# Substitutions in a minibinder against a Ruegeria histidine kinase

The target is a histidine kinase from Ruegeria, possibly a single domain of it.

Target sequence: MATENTMTRDQMQSEALVIKSLLNATMALRNAPDPNDEAILLIEMAHQRSAKLNAALDAVNSQPSAT

Starting minibinder: SIEKAKKLKEDFANALQAFIDAPKFSPDKLENVLDALRDFVIYAGKYVLTAEELVKELEEFKSFVENKEGLSKAKRVVILAAINEMIESTKANA

Co-folded model of the target and the binder:
Amino acid sequence: MATENTMTRDQMQSEALVIKSLLNATMALRNAPDPNDEAILLIEMAHQRSAKLNAALDAVNSQPSAT
Amino acid sequence: SIEKAKKLKEDFANALQAFIDAPKFSPDKLENVLDALRDFVIYAGKYVLTAEELVKELEEFKSFVENKEGLSKAKRVVILAAINEMIESTKANA
């Protein structure tokens, strides 16, 4: 109870779904006739959320005292 | 509790409106939309709503976004992608 900065299992599953949705949106925007910066931003957001998800998984493996 | 689910739904609706109303594609506002959607779906799906009820709620938001005038393609695509993933996941777990 001393640390509240880990994700629950449900939150980790939902993060995976959010990452998938960002990448699906990226693929849909890639087919537009003009390139746009939004597709790049969506990739960056997916990357950042993936890093957070990995950190949450590390916290589960390392006990609740991790970041 | 029903009150927490209602608040989370309102938080999602407010975050969504702020992202839609922003003059540009705001990554920070999009992050808020995604976080609020995630929190609403997790809590309501676990404690308050059946899968069918949650899908109905999500389909109402989907219809709102599909019919919103003046919404850029990028905003519409990302919002609908997120809502559709949550709908499909909810149906798969029903």

All structures and binding effects here are computed estimates that only experiments could confirm.

## The loop, helix 1 and helix 4

The first mutant, F25->G, replaces a binder loop phenylalanine that rests against target E38 and L42. It scores far below the starting design, which remains the current lead. No reliable bound arrangement emerges. Glycine removes the ring and makes the loop more flexible, and either change could loosen this end of the interface.

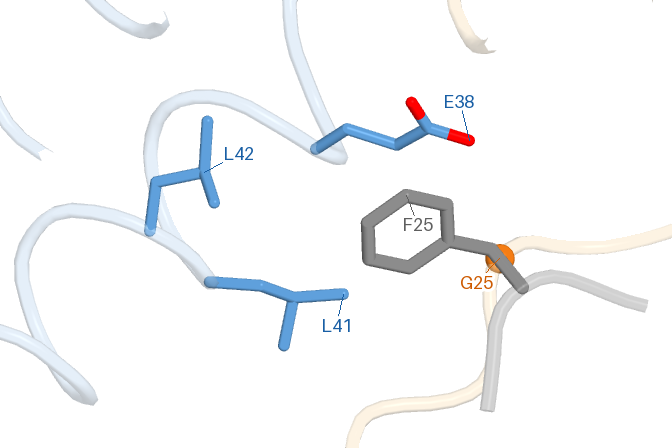
F25->G beside target E38, L41 and L42, with the old side chain in gray, the new residue in orange and target residues in blue. In every panel, a dashed line is a polar contact in that particular model; the discussion ignores those that don't recur across predictions.

A5->L enlarges an alanine in binder helix 1 that has no consistent contact with the target. The modelled interaction is essentially unchanged. Leucine finds no steady partner either, presumably because the position lies away from the interface.

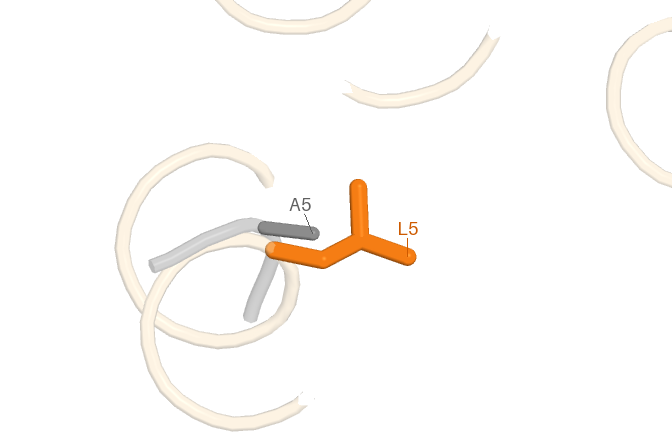
A5->L, with no target residue near enough to be drawn.

In binder helix 4, E85->R replaces a glutamate that lies against target K20 and S21, forms a salt bridge with K20 and hydrogen-bonds to N24. This mutant underperforms heavily in silico and cannot be placed on the target with confidence. A bulky positive side chain facing target K20 probably turns attraction into repulsion.

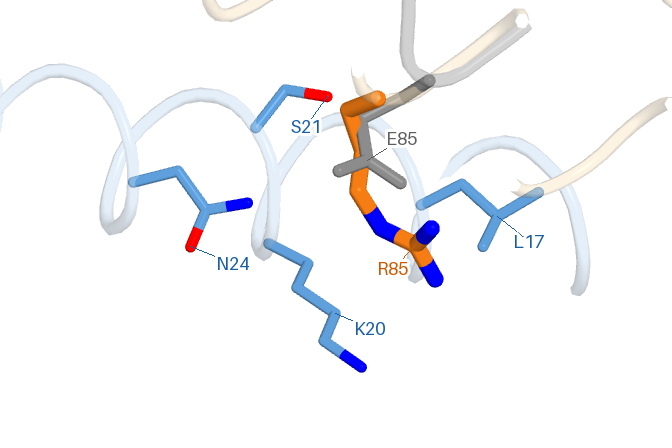
E85->R near target L17, K20, S21 and N24.

E85->D keeps the charge that pairs with target K20 but shortens the side chain by one carbon. It scores below the current lead, and its placement is uncertain. Negative charge alone is evidently insufficient, and aspartate may be too short to lie along target K20 and S21.

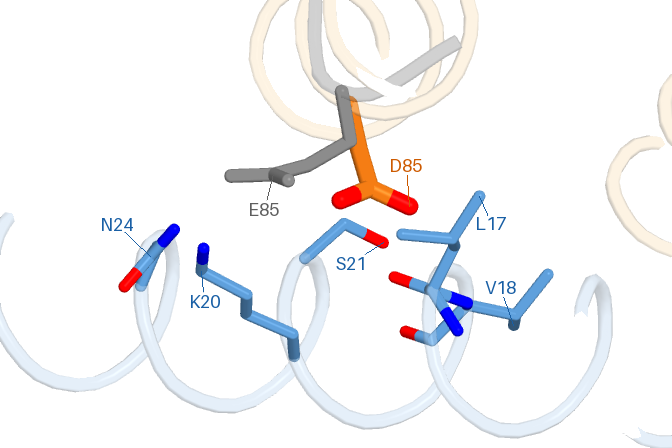
E85->D overlaid on the earlier design's pose, with target L17, V18, K20, S21 and N24.

## Helices 2 and 4 around target M45, R49 and S21

L30->R puts a charge in binder helix 2 where leucine touches target M45. The modelled interaction gets much weaker, with no dependable binding geometry. The likely cause is the cost of burying a long, charged side chain against a nonpolar surface.

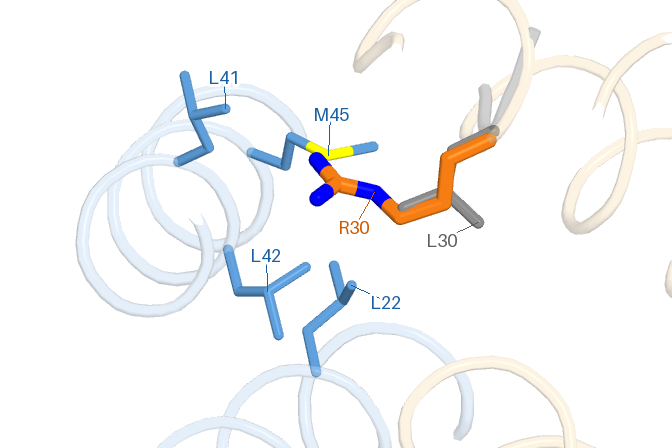
L30->R overlaid on the earlier design's pose, among target L22, L41, L42 and M45.

Next door, E31->H replaces a glutamate that contacts target M45 and forms a salt bridge with R49. The mutant outperforms the current lead in silico and takes its place. Histidine sits against target M45 and R49 and hydrogen-bonds to Q48 and R49. Binder P27 also gains contact with target M45, while binder S89 slips from target L17. The ring's combination of packing and hydrogen bonding appears to outweigh the lost salt bridge.

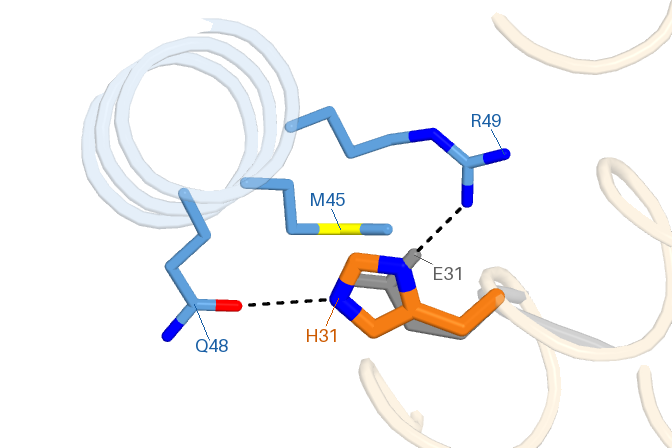
E31->H with target M45, Q48 and R49.

With H31 carried forward, S89->A removes the hydroxyl from a helix 4 serine that now only grazes target L17. It scores level with the current lead and is not kept. Alanine makes fuller contact with L17, and binder A81 meets target A25, but these small contacts seem to add little.

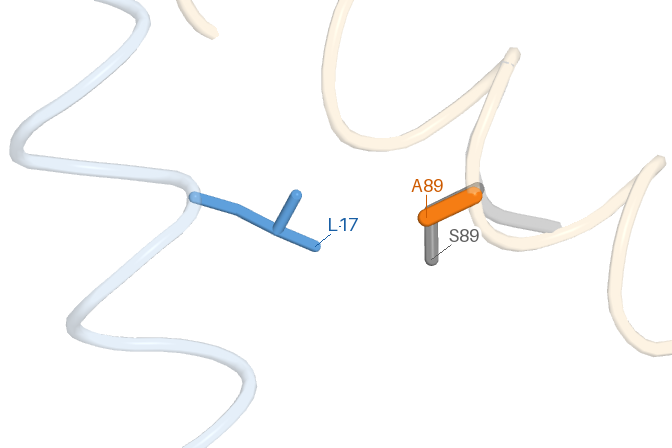
S89->A next to target L17.

D35->E lengthens a helix 2 aspartate that forms a salt bridge with target R49. The modelled interaction gets weaker. Glutamate only brushes R49, binder P27 and H31 both lose contact with target M45, and H31 loses its hydrogen bond to target Q48. The extra carbon probably misplaces the charge and disturbs the neighboring contacts.

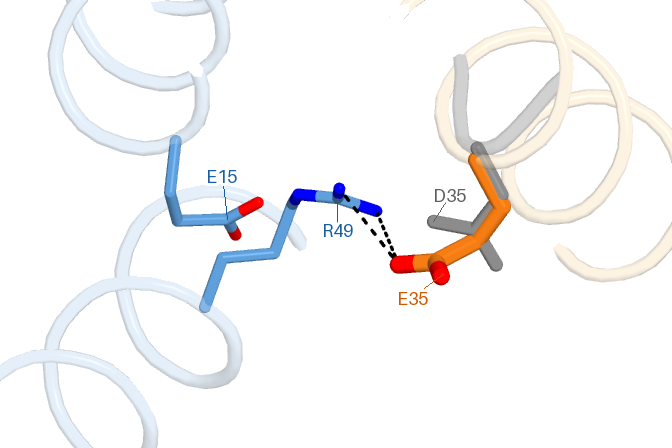
D35->E with target E15 and R49.

In helix 4, A82->G deletes a methyl group in marginal contact with target S21. The mutant performs about as well as the current lead in silico and is set aside. Glycine remains at the fringe of S21, while binder A81 and E85 pick up contacts with target A25 and L17, respectively. The methyl group appears dispensable.

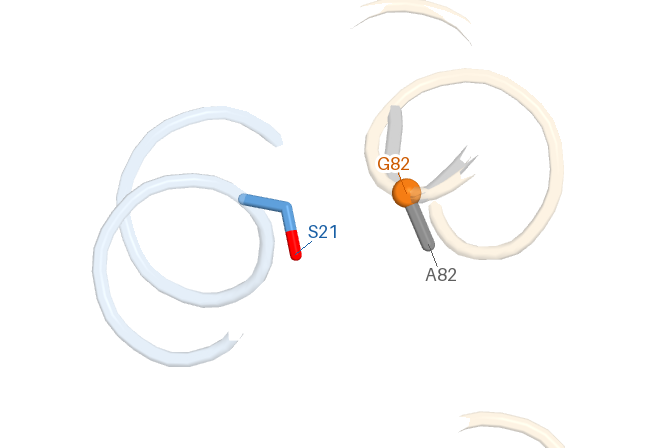
A82->G opposite target S21.

V78->I adds a carbon to a helix 4 valine nestled against target A25 and L42. It scores about the same, so valine stays. Isoleucine keeps both contacts and also reaches target L22, suggesting that this nonpolar patch has spare room but offers little reward for filling it.

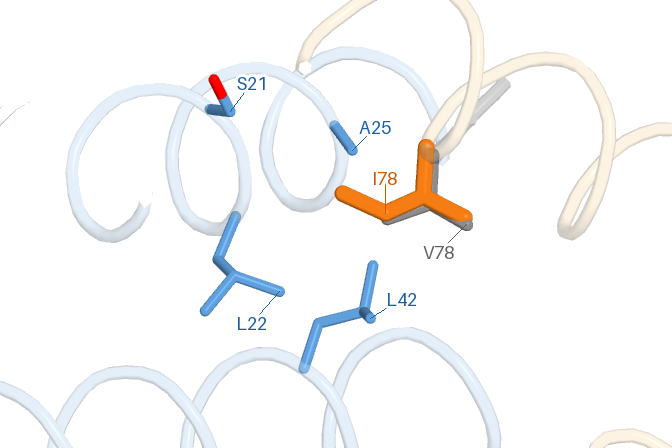
V78->I among target S21, L22, A25 and L42.

A82->N puts a larger, polar side chain in place of the alanine that skims target S21. The mutant scores far below the current lead and has no well-defined bound position. Since glycine is tolerated here, the likely problem is a lack of space for the amide between the helices.

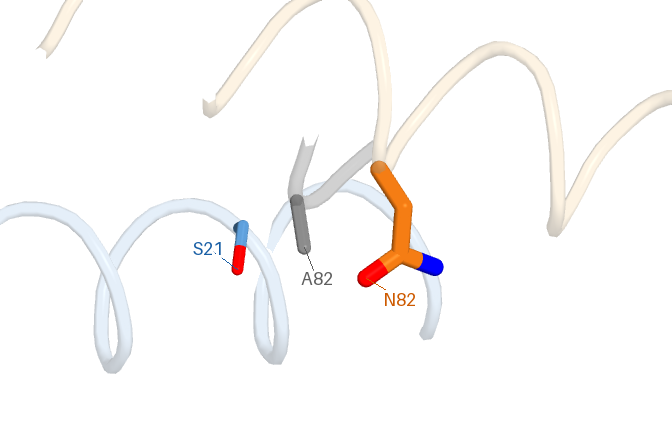
A82->N overlaid on the earlier design's pose, beside target S21.

## The surface around target D10, S14 and E15

I42->R replaces a helix 2 isoleucine that touches target D10, Q11 and S14. In silico, it underperforms by a wide margin. Arginine still contacts D10 and Q11 but leaves S14. Binder K46 loses its salt bridge to target D10, and binder H31 its hydrogen bond to target Q48, although binder A81 gains contact with target A25. Despite the nearby acid, the long cation seems to disrupt the existing fit.

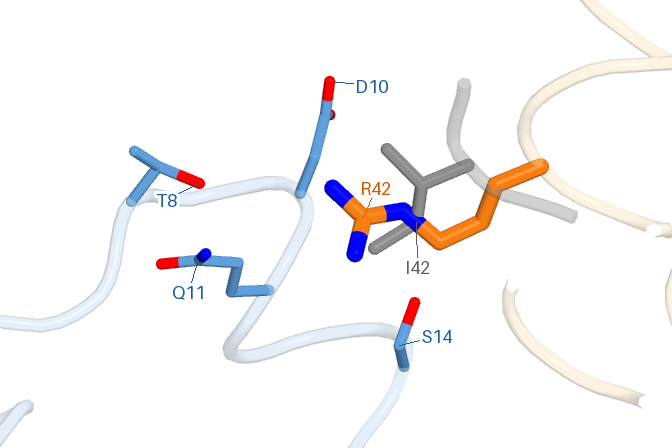
I42->R with target T8, D10, Q11 and S14.

F25->I/P27->E/H31->E/R38->D alters the loop and helix 2 together. In the current lead, F25 touches target E38, L41 and L42, P27 touches target L41 and M45, and H31 engages target M45, Q48 and R49. Binder R38 contacts target S14 and pairs with E15, but lies near the positive R49. The modelled interaction gets far weaker, and no trustworthy complex results. Lost packing and added negative charge may both contribute, but no single substitution can be blamed.

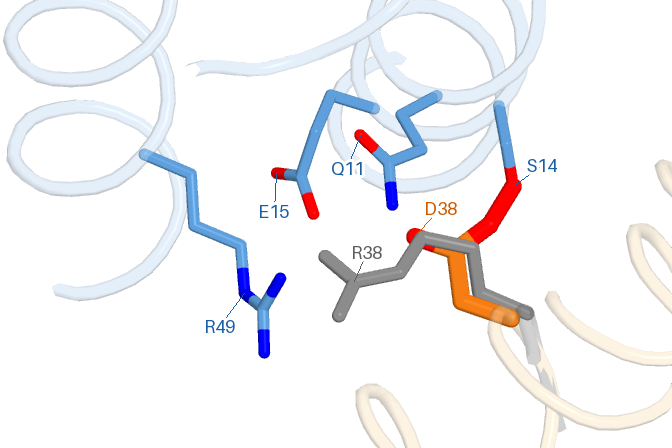
R38->D from the combined mutant, with target Q11, S14, E15 and R49.

R38->E alone reverses the charge of the binder arginine between target E15 and R49. It scores above the current lead and is carried forward alongside H31. The glutamate forms a salt bridge with target R49, hydrogen-bonds to S14 and lies against S14 and V18. Binder S89 gains contact with target L17 as binder M86 loses it. Attracting R49, together with the added contacts, apparently outweighs the new repulsion from target E15.

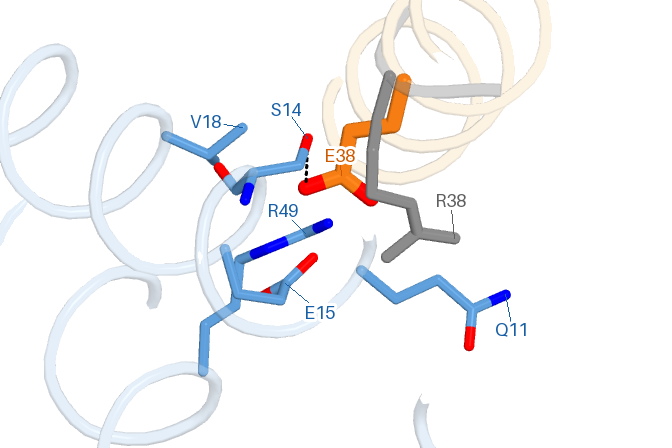
R38->E with target Q11, S14, E15, V18 and R49.

H31->N/E38->V/K73->F/M86->F spans both contacting helices. In helix 2, it replaces the histidine engaging target M45, Q48 and R49 and the glutamate engaging target S14, V18 and R49. In helix 4, K73 touches target L29, and M86 only just reaches target S14, L17 and V18. The modelled interaction gets stronger, and this mutant becomes the current lead.

Binder N31 retains the contact with target M45 and a hydrogen bond to R49, while V38 rests on target S14 with no charge to oppose E15 or R49. Binder F73 covers target L29 and A32, and F86 settles against target S14, L17 and V18. Binder I42, V77 and S89 lose their respective contacts with target S14, L29 and L17. Broader nonpolar packing plausibly explains the gain, although the credit belongs to the set as a whole.

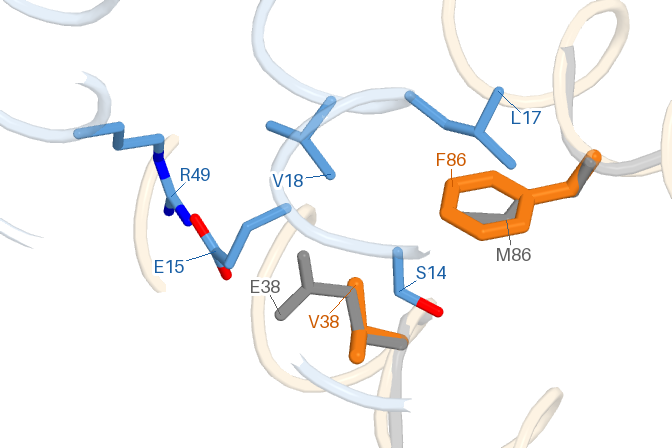
E38->V and M86->F with target S14, E15, L17, V18 and R49.

## Along the target helix from D10 to L29

On this background, I42->Y replaces the isoleucine that now touches target D10 and Q11. The mutant underperforms in silico. Tyrosine keeps only the D10 contact. Taken with the arginine result, this suggests that the site suits a compact aliphatic side chain better than a long or bulky one.

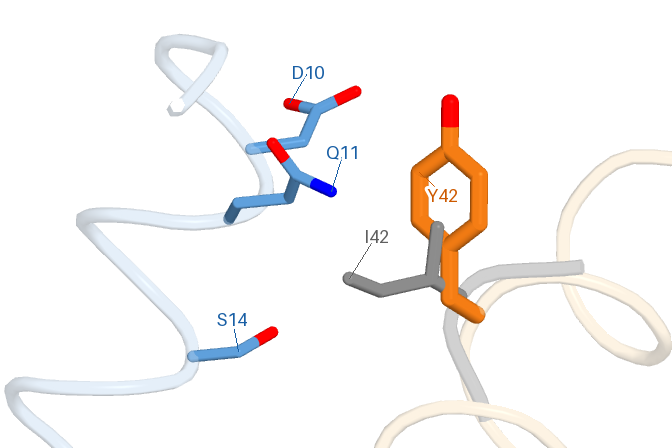
I42->Y near target D10, Q11 and S14.

E85->M swaps the glutamate engaging target K20, S21 and N24 for an uncharged residue of similar length. It scores on a par with the current lead, which keeps E85. Methionine gives up the salt bridge and hydrogen bond but lies along target L17, K20 and S21, and binder V77 regains target L29. Packing can apparently compensate for the polar contacts, so reach may matter more here than negative charge.

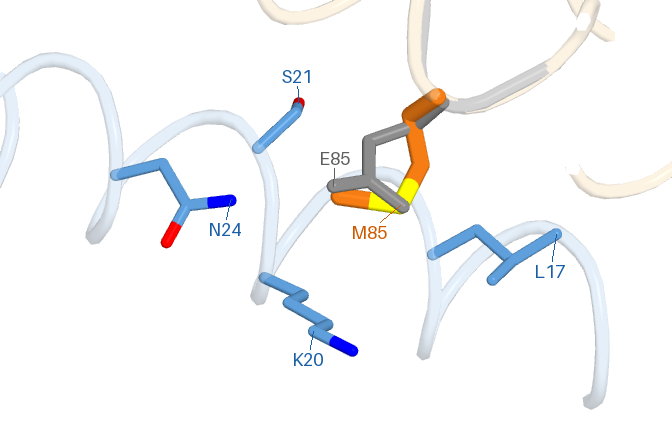
E85->M with target L17, K20, S21 and N24.

L34->Y/K46->F/F73->M/F86->Y again changes both helices. Binder L34 sits against target V18, L22 and R49, and K46 forms a salt bridge with target D10. F73 covers target L29 and A32, and F86 covers target S14, L17 and V18. The mutant scores far below the current lead.

Binder Y34 adds contact with target M45, Y86 adds hydrogen bonds to the side chain and backbone of target S14, and V77 regains target L29. However, F46 touches target D10 without a salt bridge, and M73 misses target A32. Those losses, or the cost of burying tyrosine hydroxyls, may outweigh the new contacts, but the individual effects cannot be separated.

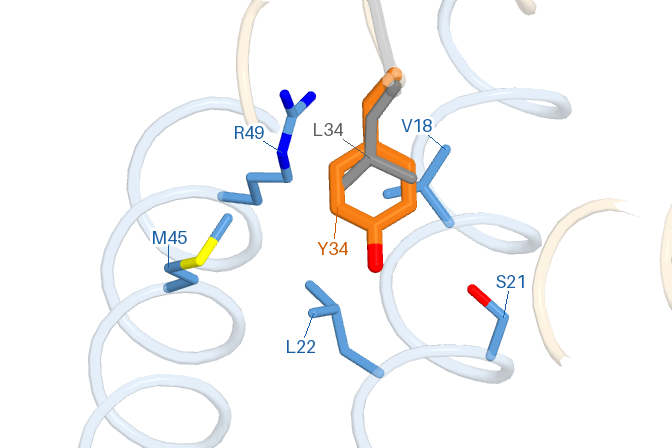
L34->Y from the combined mutant, with target V18, S21, L22, M45 and R49.

F86->Q exchanges the ring lying on target S14, L17 and V18 for a flexible amide. The modelled interaction gets weaker. Glutamine makes only glancing contact with all three, although binder S89 returns to target L17. This largely nonpolar patch probably favors the broad hydrophobic face of phenylalanine.

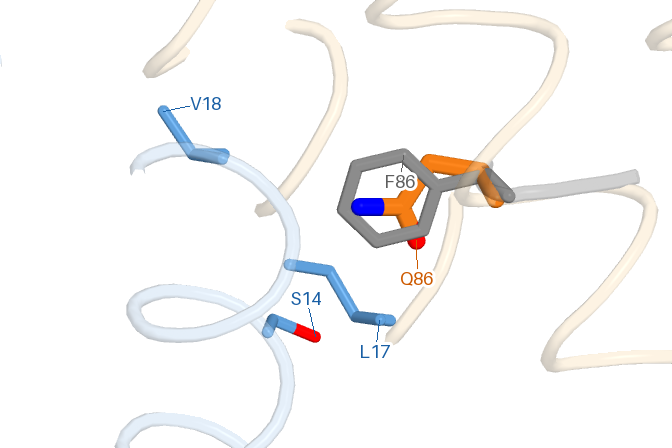
F86->Q beside target S14, L17 and V18.

## The whole interface

The best design overall comes from the H31->N/E38->V/K73->F/M86->F mutant. It scores far above the starting design, from which it differs by E31->N/R38->V/K73->F/M86->F, and its interface is predicted with confidence.

Final minibinder: SIEKAKKLKEDFANALQAFIDAPKFSPDKLNNVLDALVDFVIYAGKYVLTAEELVKELEEFKSFVENKEGLSFAKRVVILAAINEFIESTKANA

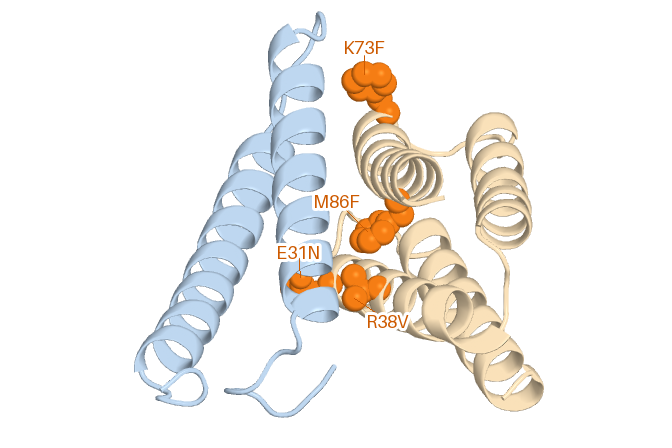
The final complex, with the target in pale blue, the binder in pale orange and side chains that differ from the start as orange spheres.

The predictions favor a largely nonpolar binder face built from the loop and helices 2 and 4. Binder F25, P27 and L30 cover target L41, L42 and M45, while binder L34 and V78 cover target V18, L22 and A25. Position 78 accepts valine or isoleucine, and position 42 does best with isoleucine among the residues tried. Phenylalanines at 73 and 86 extend this face, though only F86 is supported by a single-substitution comparison.

Around target R49, the predictions favor the short acid D35 and a neutral hydrogen-bonding residue at binder position 31, either histidine or, within the final combination, asparagine. At binder position 38, glutamate is preferred to arginine, and valine serves in that same combination. Position 85 suits a side chain with the reach of glutamate or methionine, and binder K46 supplies a positive partner for target D10.

The predictions disfavor glycine at binder position 25, arginine at 30, 42 or 85, tyrosine at 42 and glutamine at 86. They also favor keeping position 82 as small as alanine or glycine, and they penalize lengthening the acid at 35 or shortening it at 85, even though the charge stays the same.